Target, ribosomal RNA small subunit methyltransferase E from Corynebacterium: MSLPTFVYDLDTVLAGGRPELPADSGVLDGAEGKHAATVKRIEVGERMLLIDGHGSGIEVIATATTKSAVTFDVDKRVSFPARPAVTIVQALPKSERSELAVDLMTQGGVDVIVPWQAARSIAKWGAKADKAVAKWRSMAVSASKQSRRMHIPEITGLAETGAVIERIAELTARGGLAVLLHEESAVPFTSLEFGDNEVLFVVGPEGGLAPDEVVKFQEAGAVTALLGPEVLRTASAGLVTLAAHGALARW

Starting design, a 69-residue minibinder: MSEYEKRMYRAGRKLARGQITAEQLAELFAAASPHLSQEAKDRLMRSYKMRATPGEFKRFKARLGELLR

Backbone model:
Amino acid sequence: MSLPTFVYDLDTVLAGGRPELPADSGVLDGAEGKHAATVKRIEVGERMLLIDGHGSGIEVIATATTKSAVTFDVDKRVSFPARPAVTIVQALPKSERSELAVDLMTQGGVDVIVPWQAARSIAKWGAKADKAVAKWRSMAVSASKQSRRMHIPEITGLAETGAVIERIAELTARGGLAVLLHEESAVPFTSLEFGDNEVLFVVGPEGGLAPDEVVKFQEAGAVTALLGPEVLRTASAGLVTLAAHGALARW
Amino acid sequence: MSEYEKRMYRAGRKLARGQITAEQLAELFAAASPHLSQEAKDRLMRSYKMRATPGEFKRFKARLGELLR
Repeated sequence: MSLPTFVYDLDTVLAGGRPELPADSGVLDGAEGKHAATVKRIEVGERMLLIDGHGSGIEVIATATTKSAVTFDVDKRVSFPARPAVTIVQALPKSERSELAVDLMTQGGVDVIVPWQAARSIAKWGAKADKAVAKWRSMAVSASKQSRRMHIPEITGLAETGAVIERIAELTARGGLAVLLHEESAVPFTSLEFGDNEVLFVVGPEGGLAPDEVVKFQEAGAVTALLGPEVLRTASAGLVTLAAHGALARW
Repeated sequence: MSEYEKRMYRAGRKLARGQITAEQLAELFAAASPHLSQEAKDRLMRSYKMRATPGEFKRFKARLGELLR
């Protein structure tokens, strides 16, 4: 049902393309072109979806291939407009579930993932943080293509608690809503008024949020909420939160 | 905000999506720099610092310094 999907800089087509090619045509080259030609084995006449990762795309038809590139004609333009951003501050899950969390949140419609070194996180990236972020970004791209998601999530660098506090304070200062998913909260998630707000959700580690983290985040402007009666794994909680928020406000 | 500033915020988001490198961001920023006020540059730097890894931000600044010499 879904078209094979690749990332493409649409400015090359929208800016008139290459002089040596017909109007409304282009070349998928580089790493994506090699992936299309060699791994996905796109053939002349096949359709593809090319996305810029920021809500715009083109459906195209392959007209020529090499081992490393696919030349195409544009069939139609597609778009998915930006919505008020949804950020998940994701306490690092156990390492075996780390990329699963990204896959799930991407399918759930997250816009920004902030990996967070929570006090009670078992996983620690340490000196490998740049590589771990790169793995998360690669997973988010792959999950976006698989789900035909026009907005590829941003994955920030690893945040310490101080950086999360700053994000919460900045968000609330501009009228957004920051929510701590906290099993001891008396506030049901369903009672929150999301409206058209930019929102940020904090997902704690398996061991829960530390008391001083809760206090500091609340002092920065966050509220707490209870998502539901079941205990959710850290890697799953983001998806469930996105679905609940989607049903209440975003969808 | 100006179209140059909007494009440079988009470039920062592309970095955080893994679509461009820190060096590519620096090249784009240098090209846009003559069209940006100092206040816009300061806002963009704060945005990039929040989006980039520490290693990426270091590479961004190193490359930018080379381009502006």

The site runs from the target's loop at Asp52 and His54, across the strand carrying Glu154 and Ile155, to the helix bearing Asp130, Val133 and Arg137. The binder meets it mainly with helix 1 and the turn between helices 3 and 4. All structures and binding outcomes here are computational predictions, not measurements. Each candidate is compared with its parent, the best design so far.

Q: What does R7A/L28H/R51K do? The binder's Arg7 and Leu28 have no steady contacts, while Arg51 forms a salt bridge with target Glu154 and backbone hydrogen bonds to Arg137 and Gly157.

A: The modelled interface improves, and this becomes the parent. Lys51 preserves the arginine's interactions, while Ala7, His28 and the unchanged Lys14 now pack against target Val13. That added burial may explain the gain.

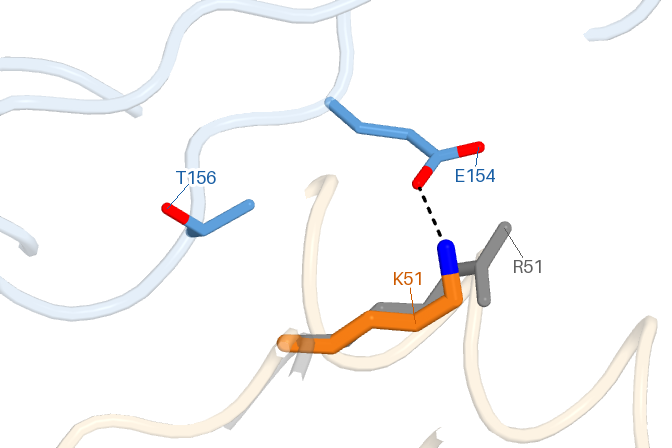
R51K beside Glu154 and Thr156, with the old side chain gray, the new one orange and target residues blue. In every panel, a dashed line is a polar contact in that particular model; only those that persist from model to model count as bonds in the text.

Q: How does M8I/T53S fare? Binder Met8 grazes target Val13, and Thr53 hydrogen-bonds to Asp130 while packing against it, Val133 and Gly157.

A: It is far inferior by the score, with no reliable placement on the target. Serine keeps the hydroxyl but lacks threonine's methyl, so packing may suffer, though the branched Ile8 could also strain helix 1.

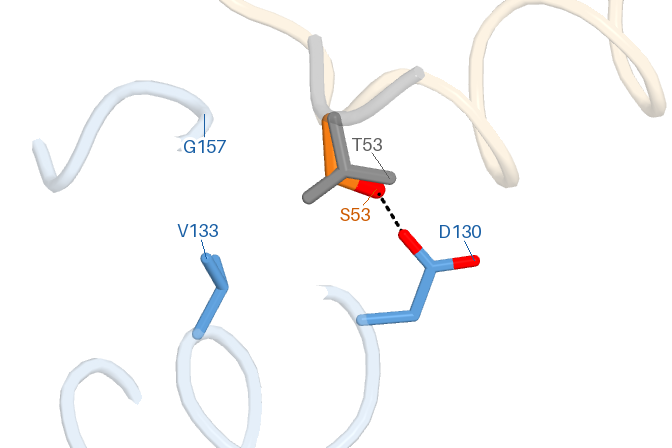
T53S with target Asp130, Val133 and Gly157.

Q: What about A7V/R17F/Q19V? Binder Ala7 touches target Val13, Arg17 hydrogen-bonds to His54 and lies against Ile152 and Glu154, and Gln19 hydrogen-bonds to Asp9 and the Asp52 backbone.

A: Predicted affinity falls sharply, and the binding arrangement becomes uncertain. Phenylalanine and valine side chains cannot replace those hydrogen bonds, which is one possible cause.

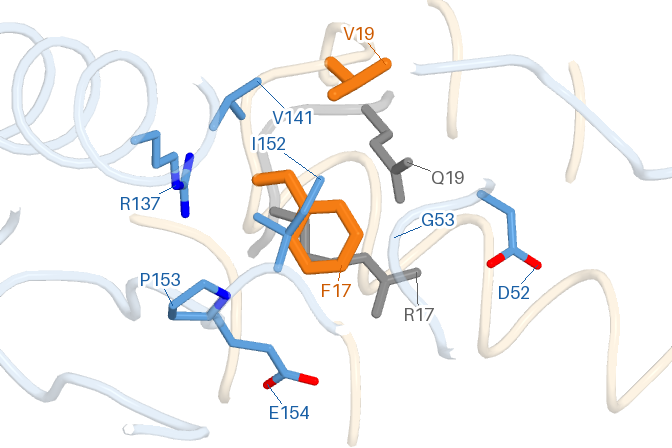
R17F/Q19V amid target Asp52, Gly53, Ile152 and Glu154.

Q: And Q19R/H28L/K51Q? In the parent, Gln19 bonds to target Asp9 and Asp52, His28 rests on Val13, and Lys51 pairs with Glu154.

A: The modelled interface deteriorates badly. Binder Arg19 trades its hydrogen bonds for packing on target Val7, and Leu28 only brushes Val13. Gln51 retains the backbone bonds but, being neutral, loses the salt bridge. These losses probably add up.

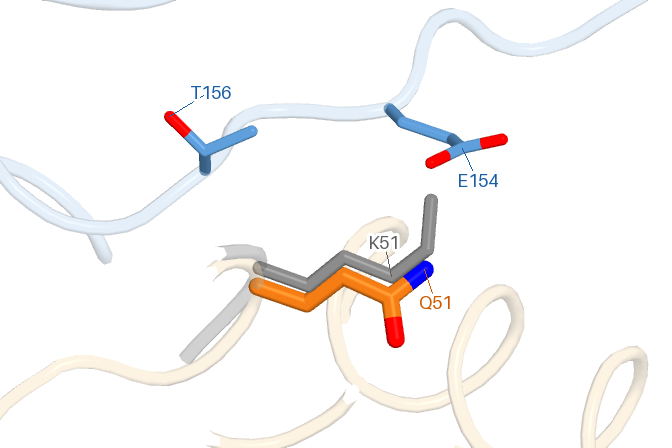
K51Q near target Glu154 and Thr156.

Q: What happens with A7R/K51Q, which replaces the alanine against target Val13 and the lysine paired with Glu154?

A: It is computed to be unfavorable. The Glu154 salt bridge disappears again, and binder Arg7 finds no steady partner. Lys14 and His28 also leave target Val13, and Lys14 loses its salt bridge to Asp9. Position 51 seems to need its charge, though Arg7 may share the blame.

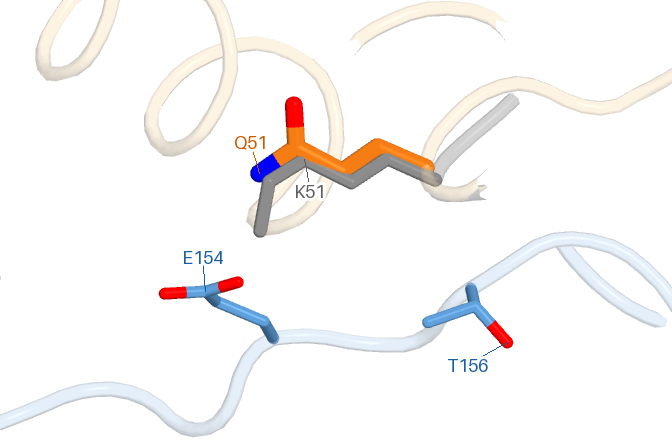
K51Q alongside target Glu154 and Thr156.

Q: How does K6E/Q19L/S33W compare? Binder Lys6 and Ser33 make no lasting contact, whereas Gln19 hydrogen-bonds to target Asp9 and Asp52.

A: Predicted affinity rises, making this the parent. Leu19 packs against target Ile152, while Glu6 and Trp33 stay off the interface. Leucine may offer a nonpolar reach that valine lacks, without arginine's charge. Some contacts vanish, including binder Arg10's salt bridge to Asp11, and indirect help from the other mutations remains possible.

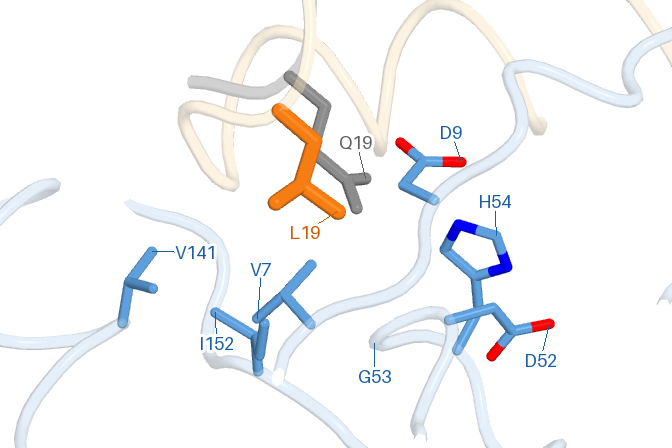
Q19L among target Val7, Asp9, Asp52 and Ile152.

Q: What comes of R13S/R17Y? Binder Arg13 leans on target Glu154, and Arg17 spans His54, Ile152 and Glu154, hydrogen-bonding to the Ile152 backbone.

A: The pair is predicted to be deleterious. Ser13 hydrogen-bonds to target Glu154, and Tyr17 to Gly53 and His54, but binder Leu19 leaves Ile152 and Lys14 loses its salt bridge to Asp11. New contacts apparently fail to compensate, perhaps because two positive charges are removed beside an acidic residue.

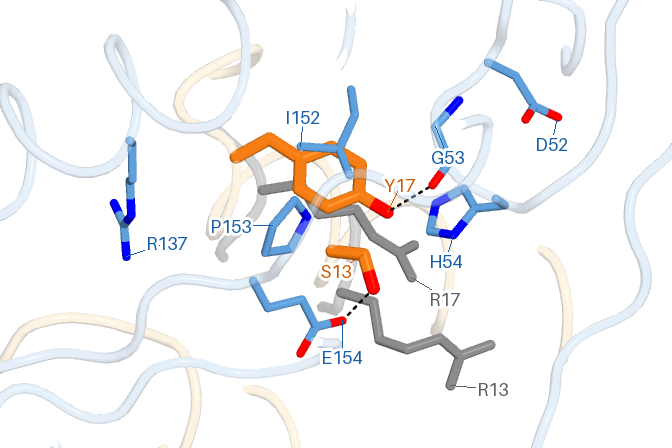
R13S/R17Y with target Gly53, His54, Ile152 and Glu154.

Q: What is the effect of R10H/T53Y? Binder Arg10 now only skims target Gly17 and Pro19, while Thr53 hydrogen-bonds to Asp130 and touches Val133.

A: This candidate is superior by the score and takes over as parent. His10 hydrogen-bonds to target Asp11 and packs on His54. Tyr53 gives up threonine's hydrogen bond but covers Asp130, Val133 and Arg137, suggesting that broad packing matters more there. Either mutation could drive the gain.

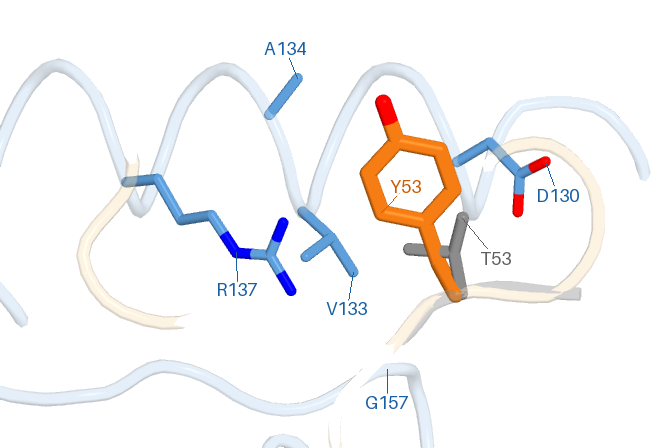
T53Y against target Asp130, Val133 and Arg137.

Q: Where does K14Y/A16Y lead? Binder Lys14 pairs with target Asp11, and Ala16 sits against Glu154, its backbone bonded to Arg137 and Ile155.

A: It is computed to be strongly unfavorable, and no dependable complex emerges. The backbone at position 16 lies so close to the target that a ring probably cannot fit. Tyr14 also forfeits the charge pair.

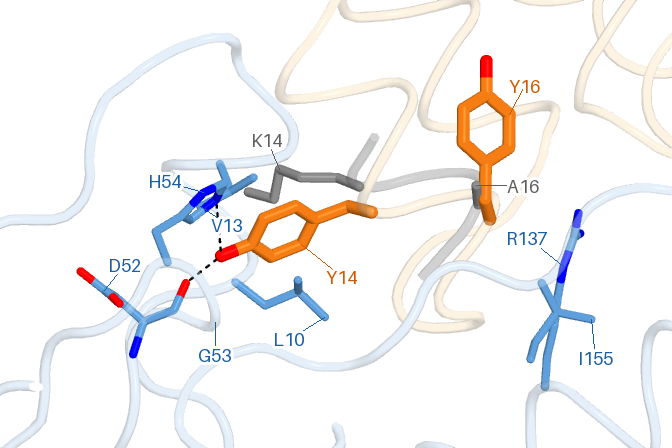
K14Y/A16Y near target Val13, His54, Arg137 and Ile155.

Q: How about E3A/L15N/R17Y? Binder Glu3 has no regular partner, Leu15's backbone bonds to target Arg137, and Arg17 lies across His54, Ile152 and Glu154.

A: Predicted affinity drops steeply, leaving the binder's position unresolved. Asparagine is a poor helix former and may disturb the backbone facing Arg137. Tyr17 has also appeared in an earlier setback, so the cause is ambiguous.

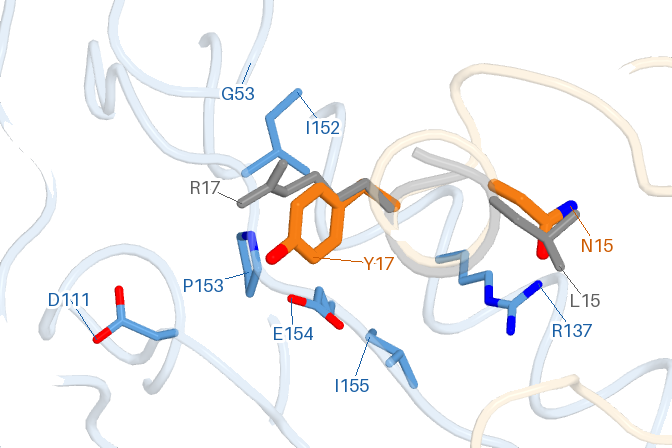
L15N/R17Y laid onto the parent's pose, with target Arg137, Ile152 and Glu154.

Q: What follows from A52Y/Y53H? Binder Ala52 makes glancing contact with target Arg137 and Gly157, and Tyr53 covers Asp130, Val133 and Arg137.

A: The modelled interface deteriorates greatly. Tyr52 adds little contact, and the smaller His53 shifts to target Ala129 and Asp130, abandoning Val133 and Arg137. Despite a new salt bridge from binder Arg59 to Asp130, helix 1 loses its bonds to Asp11 and Leu15's bond to Arg137, suggesting poorer seating overall.

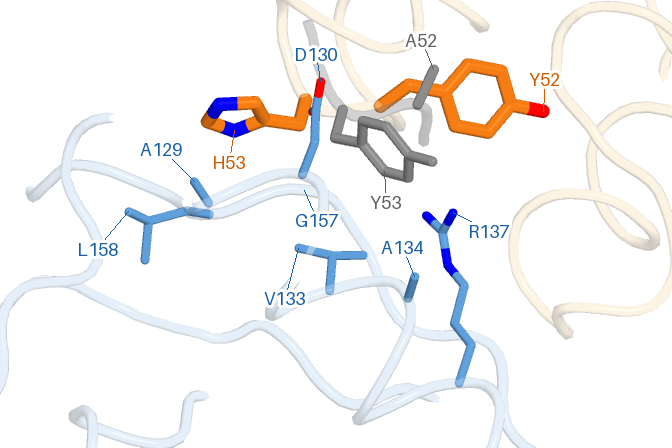
A52Y/Y53H with target Ala129, Asp130, Val133 and Arg137.

Q: What does K14W/A16I bring? It replaces the lysine paired with target Asp11 and the alanine tucked against Glu154 and Ile155.

A: The result is far inferior by the score, without a trustworthy binding mode. Branched isoleucine may crowd the backbone bonds at position 16, as tyrosine might, although bulk at position 14 accompanies both mutations.

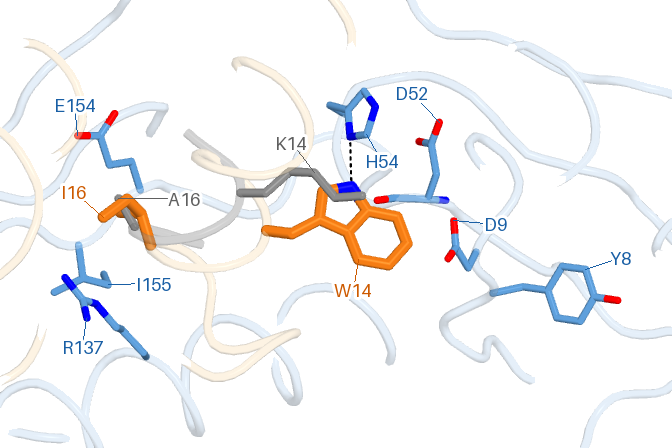
K14W/A16I near target Asp9, His54, Arg137 and Ile155.

Q: How does R13Y/M50L/E56K turn out? Binder Arg13 packs on target Glu154, Met50 lightly touches the area around Arg167, and Glu56 forms a salt bridge with Arg137.

A: It is predicted to be highly deleterious, and the docking is uncertain. Lys56 would put a positive charge beside target Arg137, turning attraction into repulsion. That is a plausible cause, though untested alone.

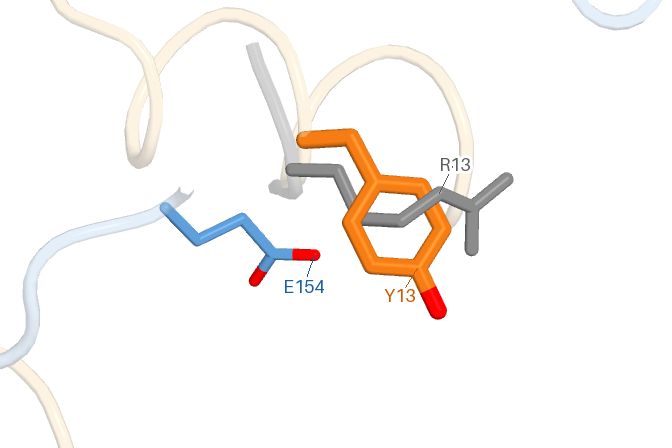
R13Y laid onto the parent's pose, beside target Glu154.

Q: And L15E/H28S? Binder Leu15 bonds to target Arg137 through its backbone, while His28 currently has no steady contact.

A: Predicted affinity plunges, with no convincing complex. The contacts do not explain this, since glutamate could make the same backbone bond. Leucine may instead support the binder's own fold.

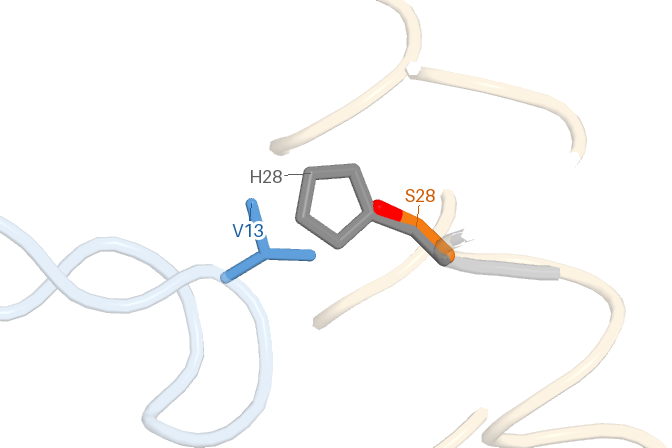
H28S laid onto the parent's pose, near target Val13.

Q: What of A7G/L15F? Binder Ala7 brushes target Val13 and Leu14, and Leu15 supplies its backbone bond to Arg137.

A: This is computed to be very unfavorable, and the binder's placement is doubtful. Glycine can loosen a helix, and phenylalanine may not fit leucine's space, so either could unsettle helix 1.

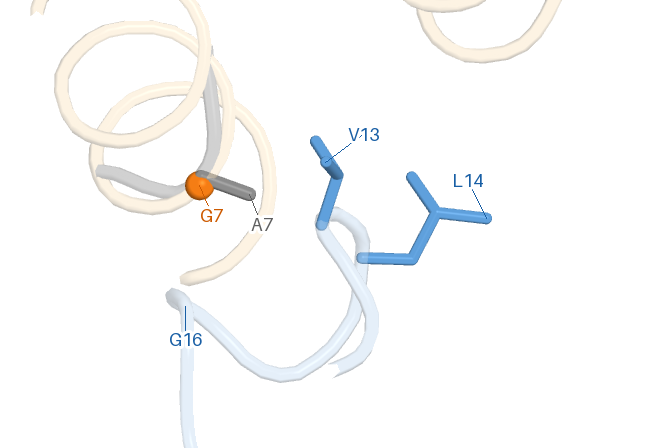
A7G laid onto the parent's pose, with target Val13, Leu14 and Gly16.

Q: What does K14T/P54A change? Binder Lys14 pairs with target Asp11, and Pro54 sits at the edge of Asp130.

A: The modelled interface improves, and both mutations are kept. Thr14 hydrogen-bonds to target His54, so lysine's charge appears dispensable. Ala54 bonds to Asp130, presumably through the backbone NH that proline lacks. These bonds may outweigh binder His10's lost bond to Asp11 and the new proximity of binder Arg13 to the like-charged target Arg18.

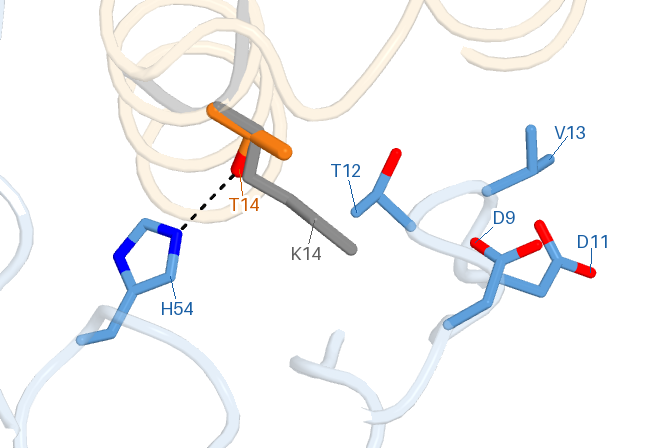
K14T among target Asp9, Asp11, Val13 and His54.

The best design carries R7A/L28H/R51K, K6E/Q19L/S33W, R10H/T53Y and K14T/P54A. It is far superior to the start by the score, and its interface is predicted with confidence.

Final design: MSEYEEAMYHAGRTLARGLITAEQLAEHFAAAWPHLSQEAKDRLMRSYKMKAYAGEFKRFKARLGELLR

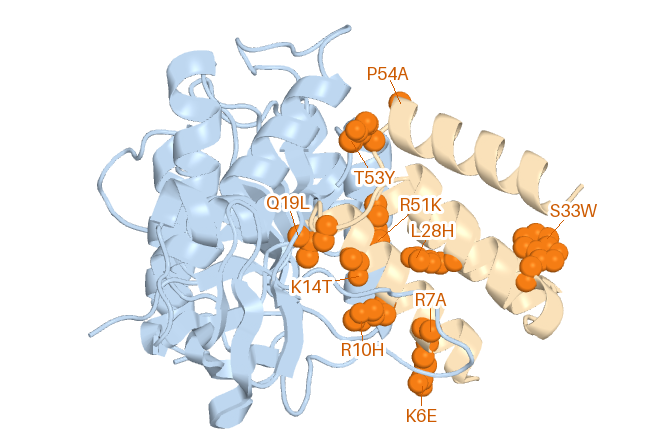
The final complex, with the target pale blue, the binder pale orange and side chains that differ from the start as orange spheres.

So what does this target want? With the caution that no mutation is tested alone, the predictions favor close backbone contact supported by matching charges. Binder positions 15 and 16 hydrogen-bond to target Arg137, and 16 also to Ile155, with leucine preferred at 15 and a small alanine at 16. A positive residue at 51 meets Glu154, glutamate at 56 meets Arg137, and Arg17 lies across His54, Ile152 and Glu154.

Around this core, they favor tyrosine at binder position 53 over target Val133 and Arg137, free backbone NH groups at 54 and 55 for Asp130, and leucine at 19 against Val7 and Ile152. Histidine at 10 and threonine at 14 suit target His54, while Ala7 and His28 fit the loop running from Thr12 to Gly17.

The predictions argue against bulk at binder positions 14 and 16, replacing Leu15, aromatic rings at 17, glutamine at 51, serine or histidine at 53, and a positive charge at 56.